A nanobody against a Streptomyces carrier domain

The target is a carrier domain-containing protein from Streptomyces, and the sequence here may be just one domain of it.

Target sequence: MTTGPLTGGTTEAGTTAADAAGPYPARIAELWSAALGTPVTAAGHDFFADGGDSFQAALATATVRREWGLEITVQLLIDHPVLREYAERVARLVDER

The site is mainly helical. It includes a nonpolar surface made of target F55, A58, L59, V74 and I78, along with polar residues such as S54, Q56, R65 and Q75 and the loop residues D53 and T73. The binder is a 123-residue nanobody with three variable loops, CDR1 to CDR3.

Starting design: QVQLVESGGGLVQAGGSLRLSCAASGRTSSIDYLAWFRQAPGKEREFVAAVSRGGKTYYADSVKGRFTISRDNAKNTVFLQMNSLKPEDTAVYYCAAFVLYISGGPLDVDIYWGQGTQVTVSS

Here is the predicted structure of the unmutated complex.
């Protein structure tokens, strides 16, 4: 099973240290950073442990929803508040479309 | 279910000030946050400021200290006072209403958008 790159269905190819975060974790980290107003760089980053609140969660959710055209809710972030786990869930939802 | 009408945009010299207003109508009792976003040509729409029903404020780093958001809950109106304007603040400014709900399902948000008002800051 491949996690799709943005342009096609090939095996995910991120094999260098610079590619360790992959397309979804890196982009979601940027979107979370904007919503929280603080840098999010680690795959283990917990959205709420750094003081994220319900507005910031709603903002992050709306931004992720728009980025990938998903029908996600704020509850997804509440259920999977760690960046790596959230990104894995988003990737599955994109694949299931 | 919520309609938003912005006003107050225009042309202003760098260093000047503008005050934006946004009037909400419809099912306004459900609004948890009123917010301003902006979108410059060729850029993504970005968050500017928000205020909760209870008065808690949020600001993007790029506007902190220059912009002030305020809300009149009785009139369902949000204001954005923009001081020390820079050419980089040139954008269409959008009012948004965030409605959070959990009615028997997962926690979610509906966001209602205004039509936008142009702010142009000349150097």
């Amino acid at each position: 099973m491949t996690t799709g790159p943005l342009t096609g269905g090939t095996t995910e190819a991120g094999t260098t240290a610079a590619d360790a975060a992959g397309p979804y974790p890196a982009r979601i980290a940027e979107l979370w950073s904007a919503a929280l107003g603080t840098p999010v760089t680690a795959a283990g980053h917990d959205f709420f442990a750094d003081g994220g609140d319900s507005f910031q969660a709603a903002l992050a959710t709306a931004t992720v929803r728009r980025e990938w055209g998903l029908e996600i809710t704020v509850q997804l972030l509440i259920d999977h508040p760690v960046l790596r786990e959230y990104a894995e869930r988003v990737a599955r939802l994109v694949d299931e479309r | 279910q919520v309609q938003l009408v912005e006003s107050g945009g225009g042309l202003v010299q760098a260093g000047g000030s503008l005050r934006l207003s946004c009037a909400a109508s419809g099912r306004t009792s459900s609004i948890d946050y009123l917010a301003w976003f902006r979108q410059a040509p060729g850029k993504e729409r970005e968050f500017v400021a928000a205020v909760s029903r209870g008065g808690k404020t949020y600001y993007a780093d790029s506007v902190k200290g220059r912009f002030t958001i305020s809300r009149d809950n009785a009139k369902n109106t949000v204001f954005l006072q923009m001081n020390s304007l820079k050419p980089e603040d040139t954008a269409v400014y959008y009012c948004a209403a965030f409605v959070l709900y959990i009615s028997g399902g997962p926690l979610d948000v509906d966001i209602y958008w205004g039509q936008g008002t142009q702010v142009t800051v000349s150097s």

Residues are numbered sequentially along each chain, without an antibody numbering scheme. All structures and binding effects here are computed predictions, not laboratory findings. Each trial alters the parent, meaning the best design so far.

Trial 1. Binder Y58, in CDR2, hydrogen-bonds to target D53 and packs against D53, F55 and Q56. Does Y58→N damage the interface?

Result: Yes, predicted binding suffers greatly, and no reliable bound structure emerges. Asparagine can hydrogen-bond, but probably lacks the reach and broad face of the ring. The starting design remains the parent.

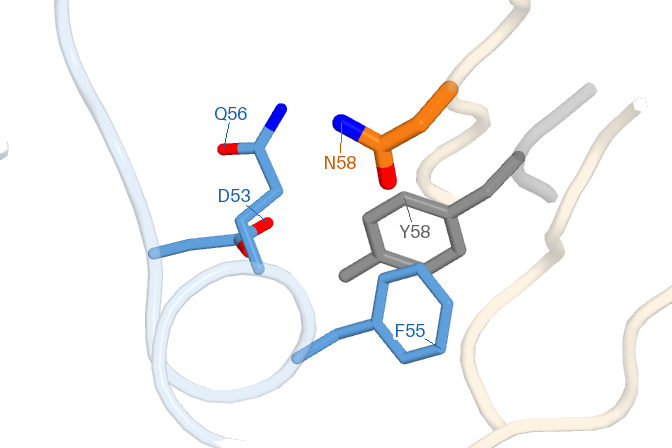
Y58→N beside target D53, F55 and Q56, with the old side chain gray, the new one orange and target residues blue. The close-ups each come from a single predicted structure, whose polar contacts are dashed; the text counts only contacts that most of the models share.

Trial 2. Binder Y33, in CDR1, hydrogen-bonds to target S54 and, like Y58, rests on target F55. Is the pair Y33→W and Y58→W deleterious to binding?

Result: No, it is predicted to be about neutral, and the parent stays. W33 packs on target S54 and F55 without the hydrogen bond, while W58 reproduces the tyrosine's contacts, including the bond to D53. Large aromatic rings seem acceptable at both positions.

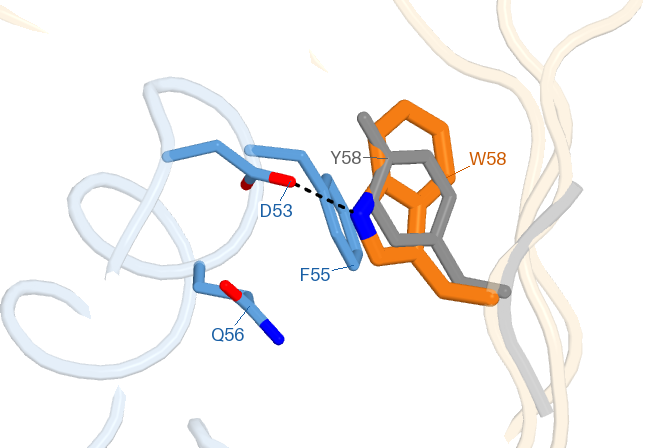
Y58→W with target D53, F55 and Q56.

Trial 3. In CDR3, binder F98 covers target F55, A58 and L59, and binder P106 touches target T73 and Q75. With F98→L and P106→A, does the variant hold on as well as before?

Result: No, it is expected to hold on less well. L98 reaches only target F55 and A106 only T73, and hydrogen bonds to S54 and Q75 are lost elsewhere. Both smaller side chains cover less surface, so either could be responsible.

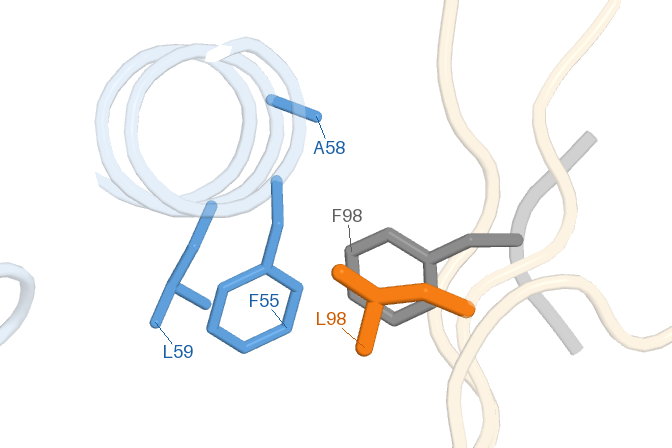
F98→L with target F55, A58 and L59.

Trial 4. The hydroxyl of binder Y58 is its hydrogen-bonding link to target D53. Does Y58→F, which removes only that group, sacrifice binding strength?

Result: Yes, predicted strength falls. The ring still packs on target D53 and F55 but loses Q56 and the hydrogen bond, although binder Y33 now bonds to D53. Taken with asparagine and tryptophan, this suggests that position 58 needs a large ring and a hydrogen-bond donor together.

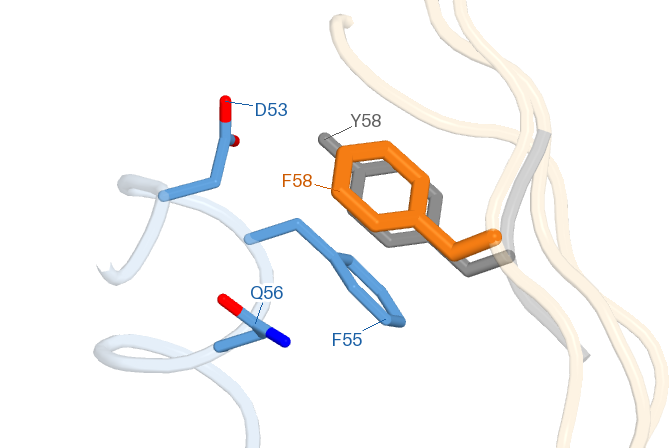
Y58→F with target D53, F55 and Q56.

Trial 5. Binder A50, in CDR2, touches target F55. Binder L107, in CDR3, packs on target V74 and I78 while its backbone hydrogen-bonds to V74 and Q75. Weaker or stronger: the binder with A50→M and L107→S?

Result: Much weaker in the prediction, with no convincing placement on the target. Methionine may crowd target F55, and serine offers V74 and I78 little nonpolar surface, but the two effects cannot be separated.

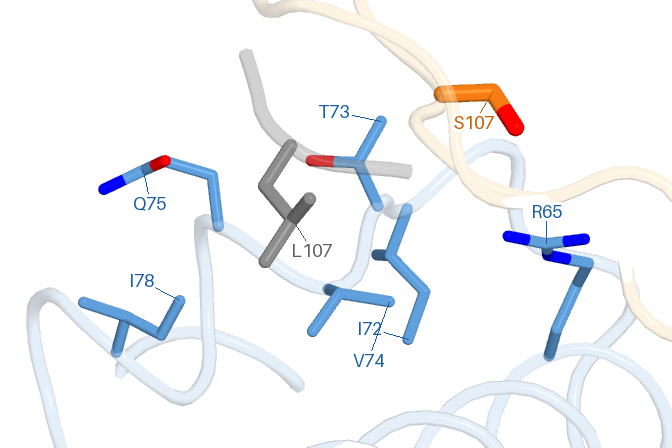
L107→S laid onto the parent's pose, near target V74, Q75 and I78.

Trial 6. Next to binder L107 and its contacts with target V74 and I78, binder D108 forms a salt bridge with target R65 and packs on T73. Do L107→Q and D108→N damage the interface?

Result: Yes, binding likely suffers. Q107 trades the leucine's contacts for a backbone hydrogen bond to target T73, N108 only grazes T73, and binder P106 loses its packing. A polar side chain plausibly suits the nonpolar patch poorly, though the salt bridge disappears too.

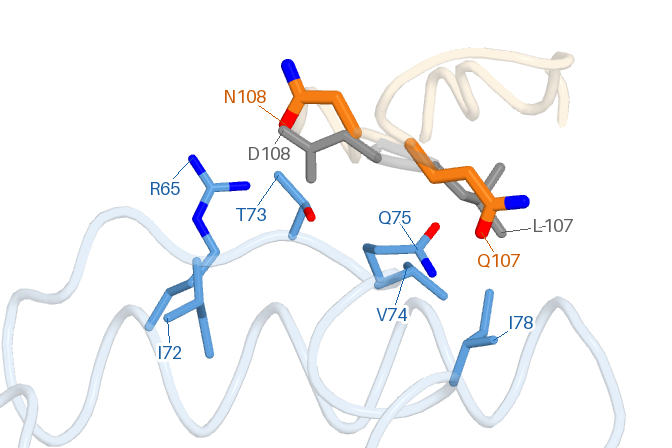
L107→Q and D108→N with target R65, T73, V74, Q75 and I78.

Trial 7. Binder Y33 lies against target F55 and bonds to S54. Is Y33→E deleterious?

Result: Yes, it is predicted to be severely so, leaving no dependable model of the complex. Glutamate removes the ring and brings a negative charge near target F55 and the acidic D53, which probably explains the loss.

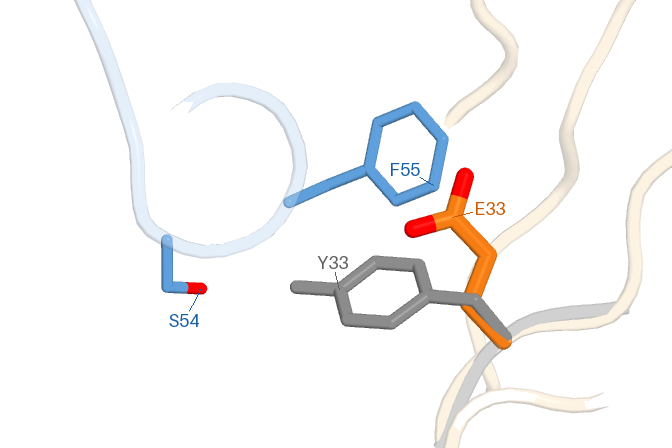
Y33→E laid onto the parent's pose, beside target S54 and F55.

Trial 8. Binder V109, in CDR3, packs on target A58 and V74, and its backbone hydrogen-bonds to R65. Does the V109→L variant hold on as well as before?

Result: Yes, and it is predicted to do better, so it becomes the parent. L109 keeps the same partners, while binder Y33 gains a bond to the backbone of target F55 and binder F98 loses target L59. The longer side chain may fit more snugly, but the contacts give no clear explanation.

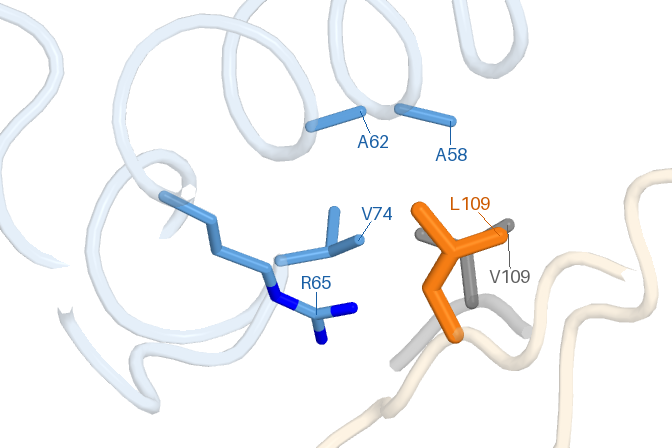
V109→L with target A58, A62, R65 and V74.

Trial 9. Binder F98 now packs on target F55 and A58, and binder L107 on target V74 and I78. Do F98→Q and L107→F sacrifice binding strength?

Result: Yes, the predicted loss is large, and the binder finds no trustworthy pose. Glutamine puts a polar group on a nonpolar surface, and phenylalanine may be too bulky for the leucine's place. Either could be the cause.

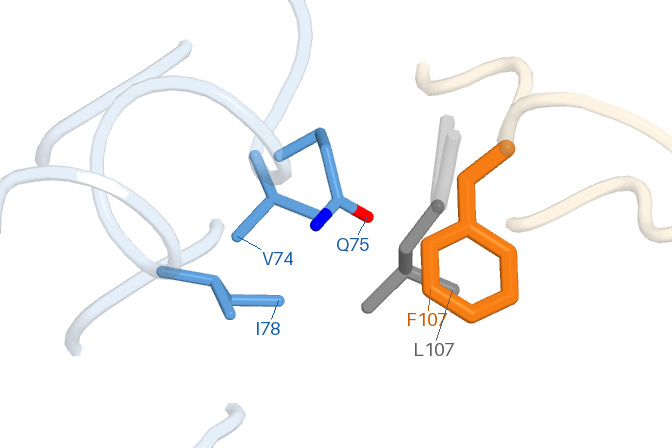
L107→F with target V74, Q75 and I78.

Trial 10. Binder L100, in CDR3, only brushes target S54, A58 and V74, while binder D108 pairs with target R65. Weaker or stronger: the binder with L100→F and D108→N?

Result: Weaker, as modelled. F100 packs on all the residues that leucine brushed, but the salt bridge goes, as does the backbone bond between binder L107 and target V74. The added bulk may push the loop out of position.

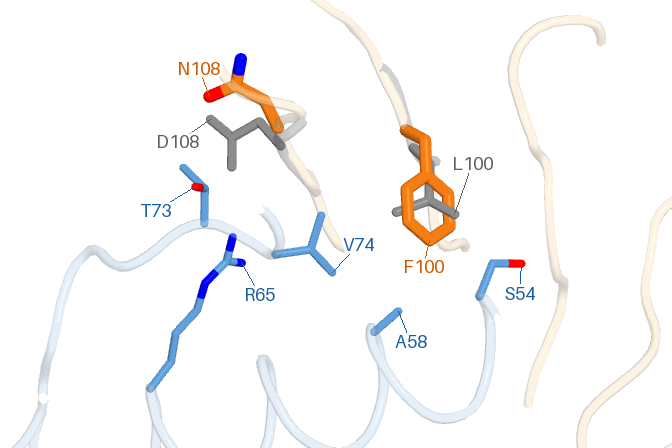
L100→F and D108→N with target S54, A58, R65, T73 and V74.

Trial 11. Does L100→F alone, replacing that light contact with target S54, A58 and V74, damage the interface?

Result: Yes, predicted binding suffers greatly. F100 packs on target A58 and V74, but binder L107 again loses its bond to V74, and binder Y33 loses its bond to the target F55 backbone. The ring seems to disturb more than it adds. Since the previous pair fared less badly, D108→N was probably not the problem there.

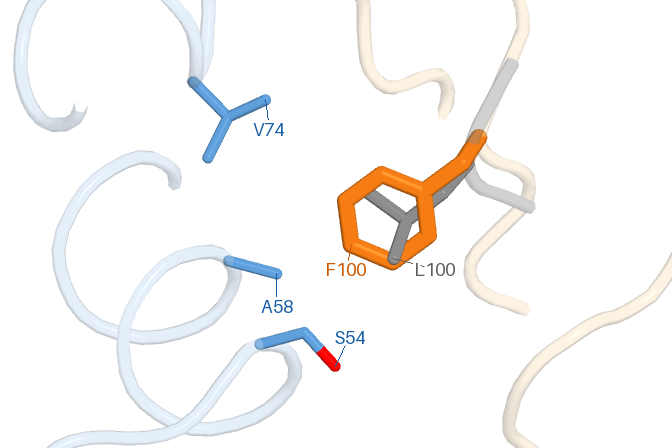
L100→F with target S54, A58 and V74.

Trial 12. Binder Y33 holds target S54 and F55, and binder L107 sits on target V74 and I78. Is the pair Y33→Q and L107→R deleterious?

Result: Yes, strongly so in the prediction, and no credible bound arrangement remains. Both substitutions put flexible polar side chains against nonpolar surface, a likely cost, though their shares are unknown.

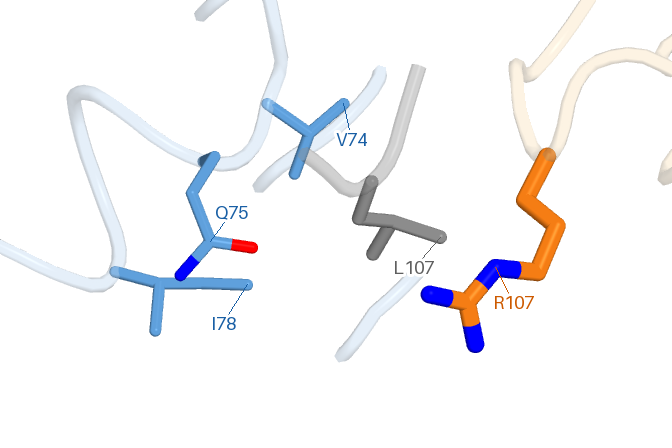
L107→R laid onto the parent's pose, near target V74, Q75 and I78.

Trial 13. Binder Y33 contacts target S54 and F55, and binder D108 contacts target R65 and T73. With Y33→L and D108→N, does the variant hold on as well as before?

Result: No, it is expected to hold on far less well. L33 packs on target F55 and L59 without hydrogen bonds, and N108 loses the salt bridge. Binder F47, A50 and F98 all lose target F55. This rearrangement suggests that a nonpolar side chain alone cannot replace the ring, although Y33→L is not tested separately.

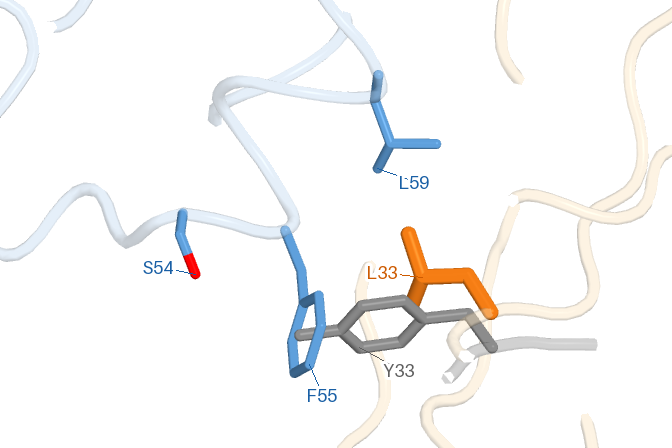
Y33→L with target S54, F55 and L59.

Trial 14. Binder I102, in CDR3, makes no lasting contact with the target, whereas binder D108 has its salt bridge to target R65. Do I102→S and D108→N sacrifice binding strength?

Result: No, predicted strength improves, and both substitutions join L109 in the new parent. S102 also stays clear of the target, N108 just grazes target T73, and binder L109 gains packing on target R65. The salt bridge appears dispensable. Serine may suit an exposed loop position, but the contacts do not reveal which substitution helps.

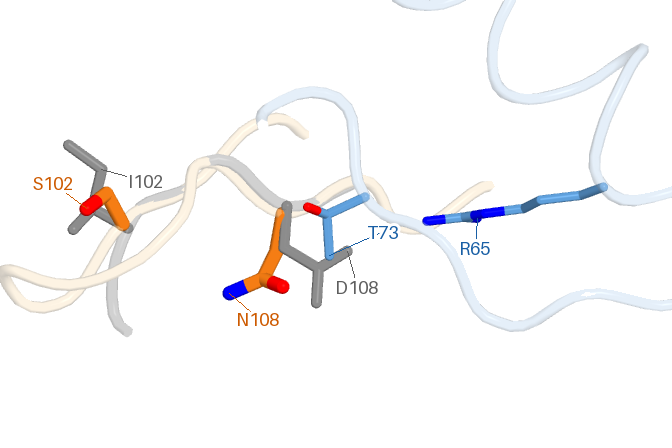
D108→N and I102→S, with target R65 and T73.

Trial 15. Binder Y33 bonds to target S54 and the F55 backbone, and binder L107 packs on target V74 and I78. Weaker or stronger: the binder with Y33→H and L107→H?

Result: Far weaker, according to the prediction. H33 still touches target F55 but makes no hydrogen bond. H107 has backbone bonds to target T73 and V74 and packs on Q75, leaving the nonpolar patch. Histidine's small polar ring may be a poor substitute at either site.

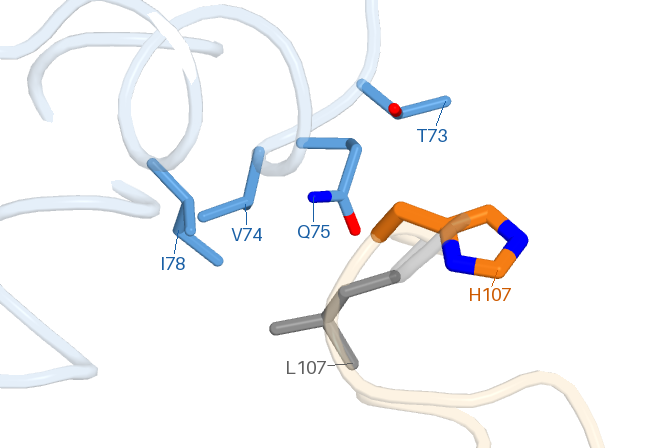
L107→H with target T73, V74, Q75 and I78.

Trial 16. In this parent, binder P106 packs only on target Q75, and binder L109 on target A58, R65 and V74. Do P106→I and L109→V damage the interface?

Result: No, they likely benefit binding, and both are carried forward. I106 packs on target T73 and Q75, while V109 keeps A58, V74 and the backbone bond to R65. Binder N108 now hydrogen-bonds to target R65 and packs on T73, and binder F98 regains target L59. Isoleucine may seat the loop better, but because leucine earlier beat valine at 109, the gain may depend on the combination.

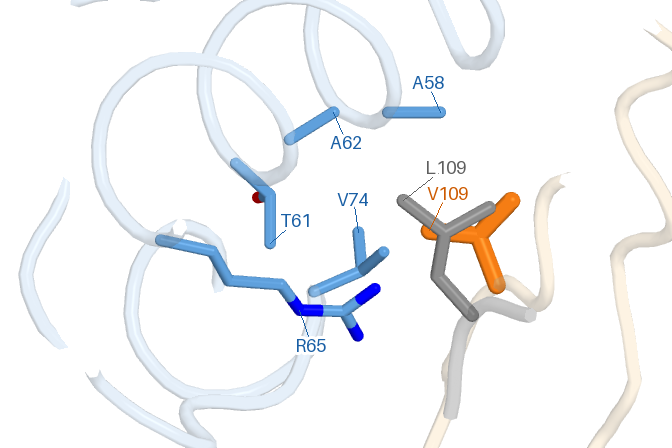
L109→V with target A58, T61, A62, R65 and V74.

Trial 17. Binder Y33 bonds to target S54 and packs on F55, while binder N108 bonds to target R65 and packs on T73. Is the pair Y33→S and N108→H deleterious?

Result: Yes, the predicted damage is severe, and the complex cannot be modelled with confidence. Serine has a hydroxyl but no ring to cover target F55, and histidine may fit poorly beside R65. Neither is tested alone.

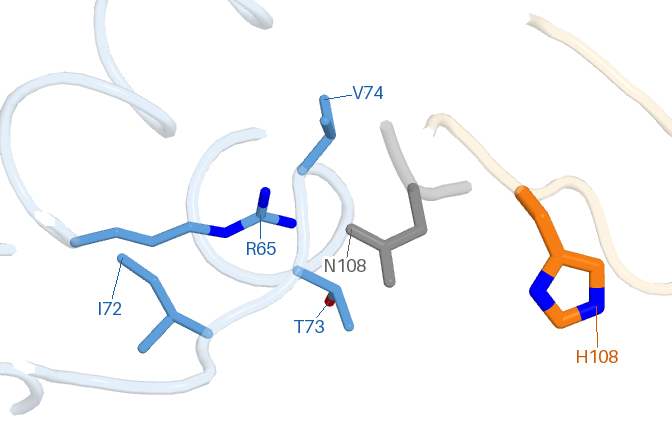
N108→H laid onto the parent's pose, near target R65, I72, T73 and V74.

Trial 18. Binder Y33 offers its hydroxyl to target S54 and its ring to F55. Does the Y33→F variant hold on as well as before?

Result: Yes, predicted binding is about the same, and the parent keeps tyrosine. F33 retains the packing on target F55 without the hydrogen bond. The ring appears to be what matters here, whereas the same substitution at binder position 58 was costly.

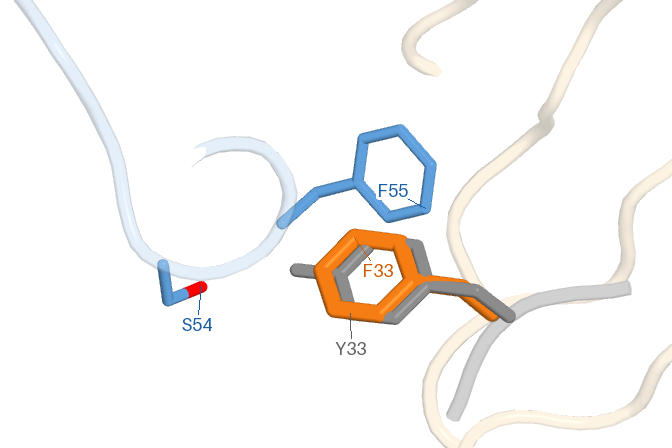
Y33→F with target S54 and F55.

Trial 19. Binder L100 lightly touches target S54 and A58. Does L100→N sacrifice binding strength?

Result: Yes, predicted strength drops sharply. N100 only skims target A58. Binder L107 bonds to target T73 and loses its backbone bond to V74, and binder N108 loses its bond to target R65. Since phenylalanine also disrupts the V74 bond, leucine may support the shape of CDR3 despite touching the target so little.

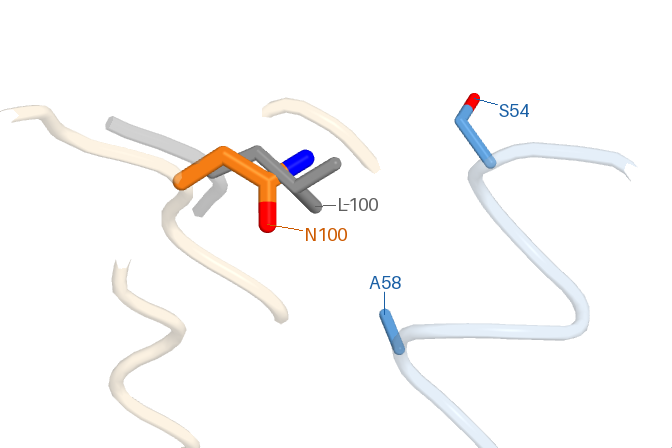
L100→N with target S54 and A58.

The best design overall comes from trial 16. It differs from the start by I102→S, P106→I and D108→N, with position 109 back to valine, and is predicted to bind far better, through a confidently modelled interface.

Final design: QVQLVESGGGLVQAGGSLRLSCAASGRTSSIDYLAWFRQAPGKEREFVAAVSRGGKTYYADSVKGRFTISRDNAKNTVFLQMNSLKPEDTAVYYCAAFVLYSSGGILNVDIYWGQGTQVTVSS

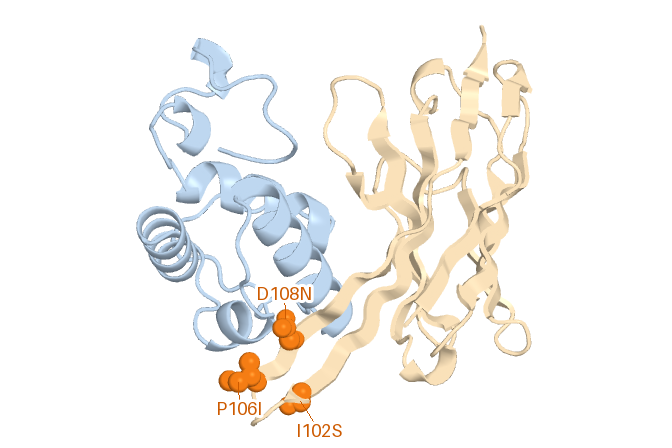
The final complex, with the target pale blue, the binder pale orange and the side chains that differ from the start as orange spheres.

What does this target want from a binder? The predictions favor aromatic rings around target F55. Binder position 33 takes tyrosine or phenylalanine, and tryptophan is tolerated in the one pairing tried. Position 58 favors a large ring that can also donate a hydrogen bond to target D53. Binder F98 and the framework residues F37 and F47 complete the cover of target F55 and L59, while the untested binder K56 and E44 form salt bridges with target D53 and R27.

Along CDR3, the predictions favor leucine at 107, packed on target V74 and I78 with its backbone bonded to V74 and Q75, although every replacement there came with a second substitution. They also favor leucine at 100 and valine or leucine at 109. Serine at 102, isoleucine at 106 and asparagine at 108 work in combination, with no need for a salt bridge to target R65.

The predictions argue against small or charged side chains in place of the rings, polar ones on the nonpolar surface, and bulk that adds contact at the expense of the loop's backbone hydrogen bonds.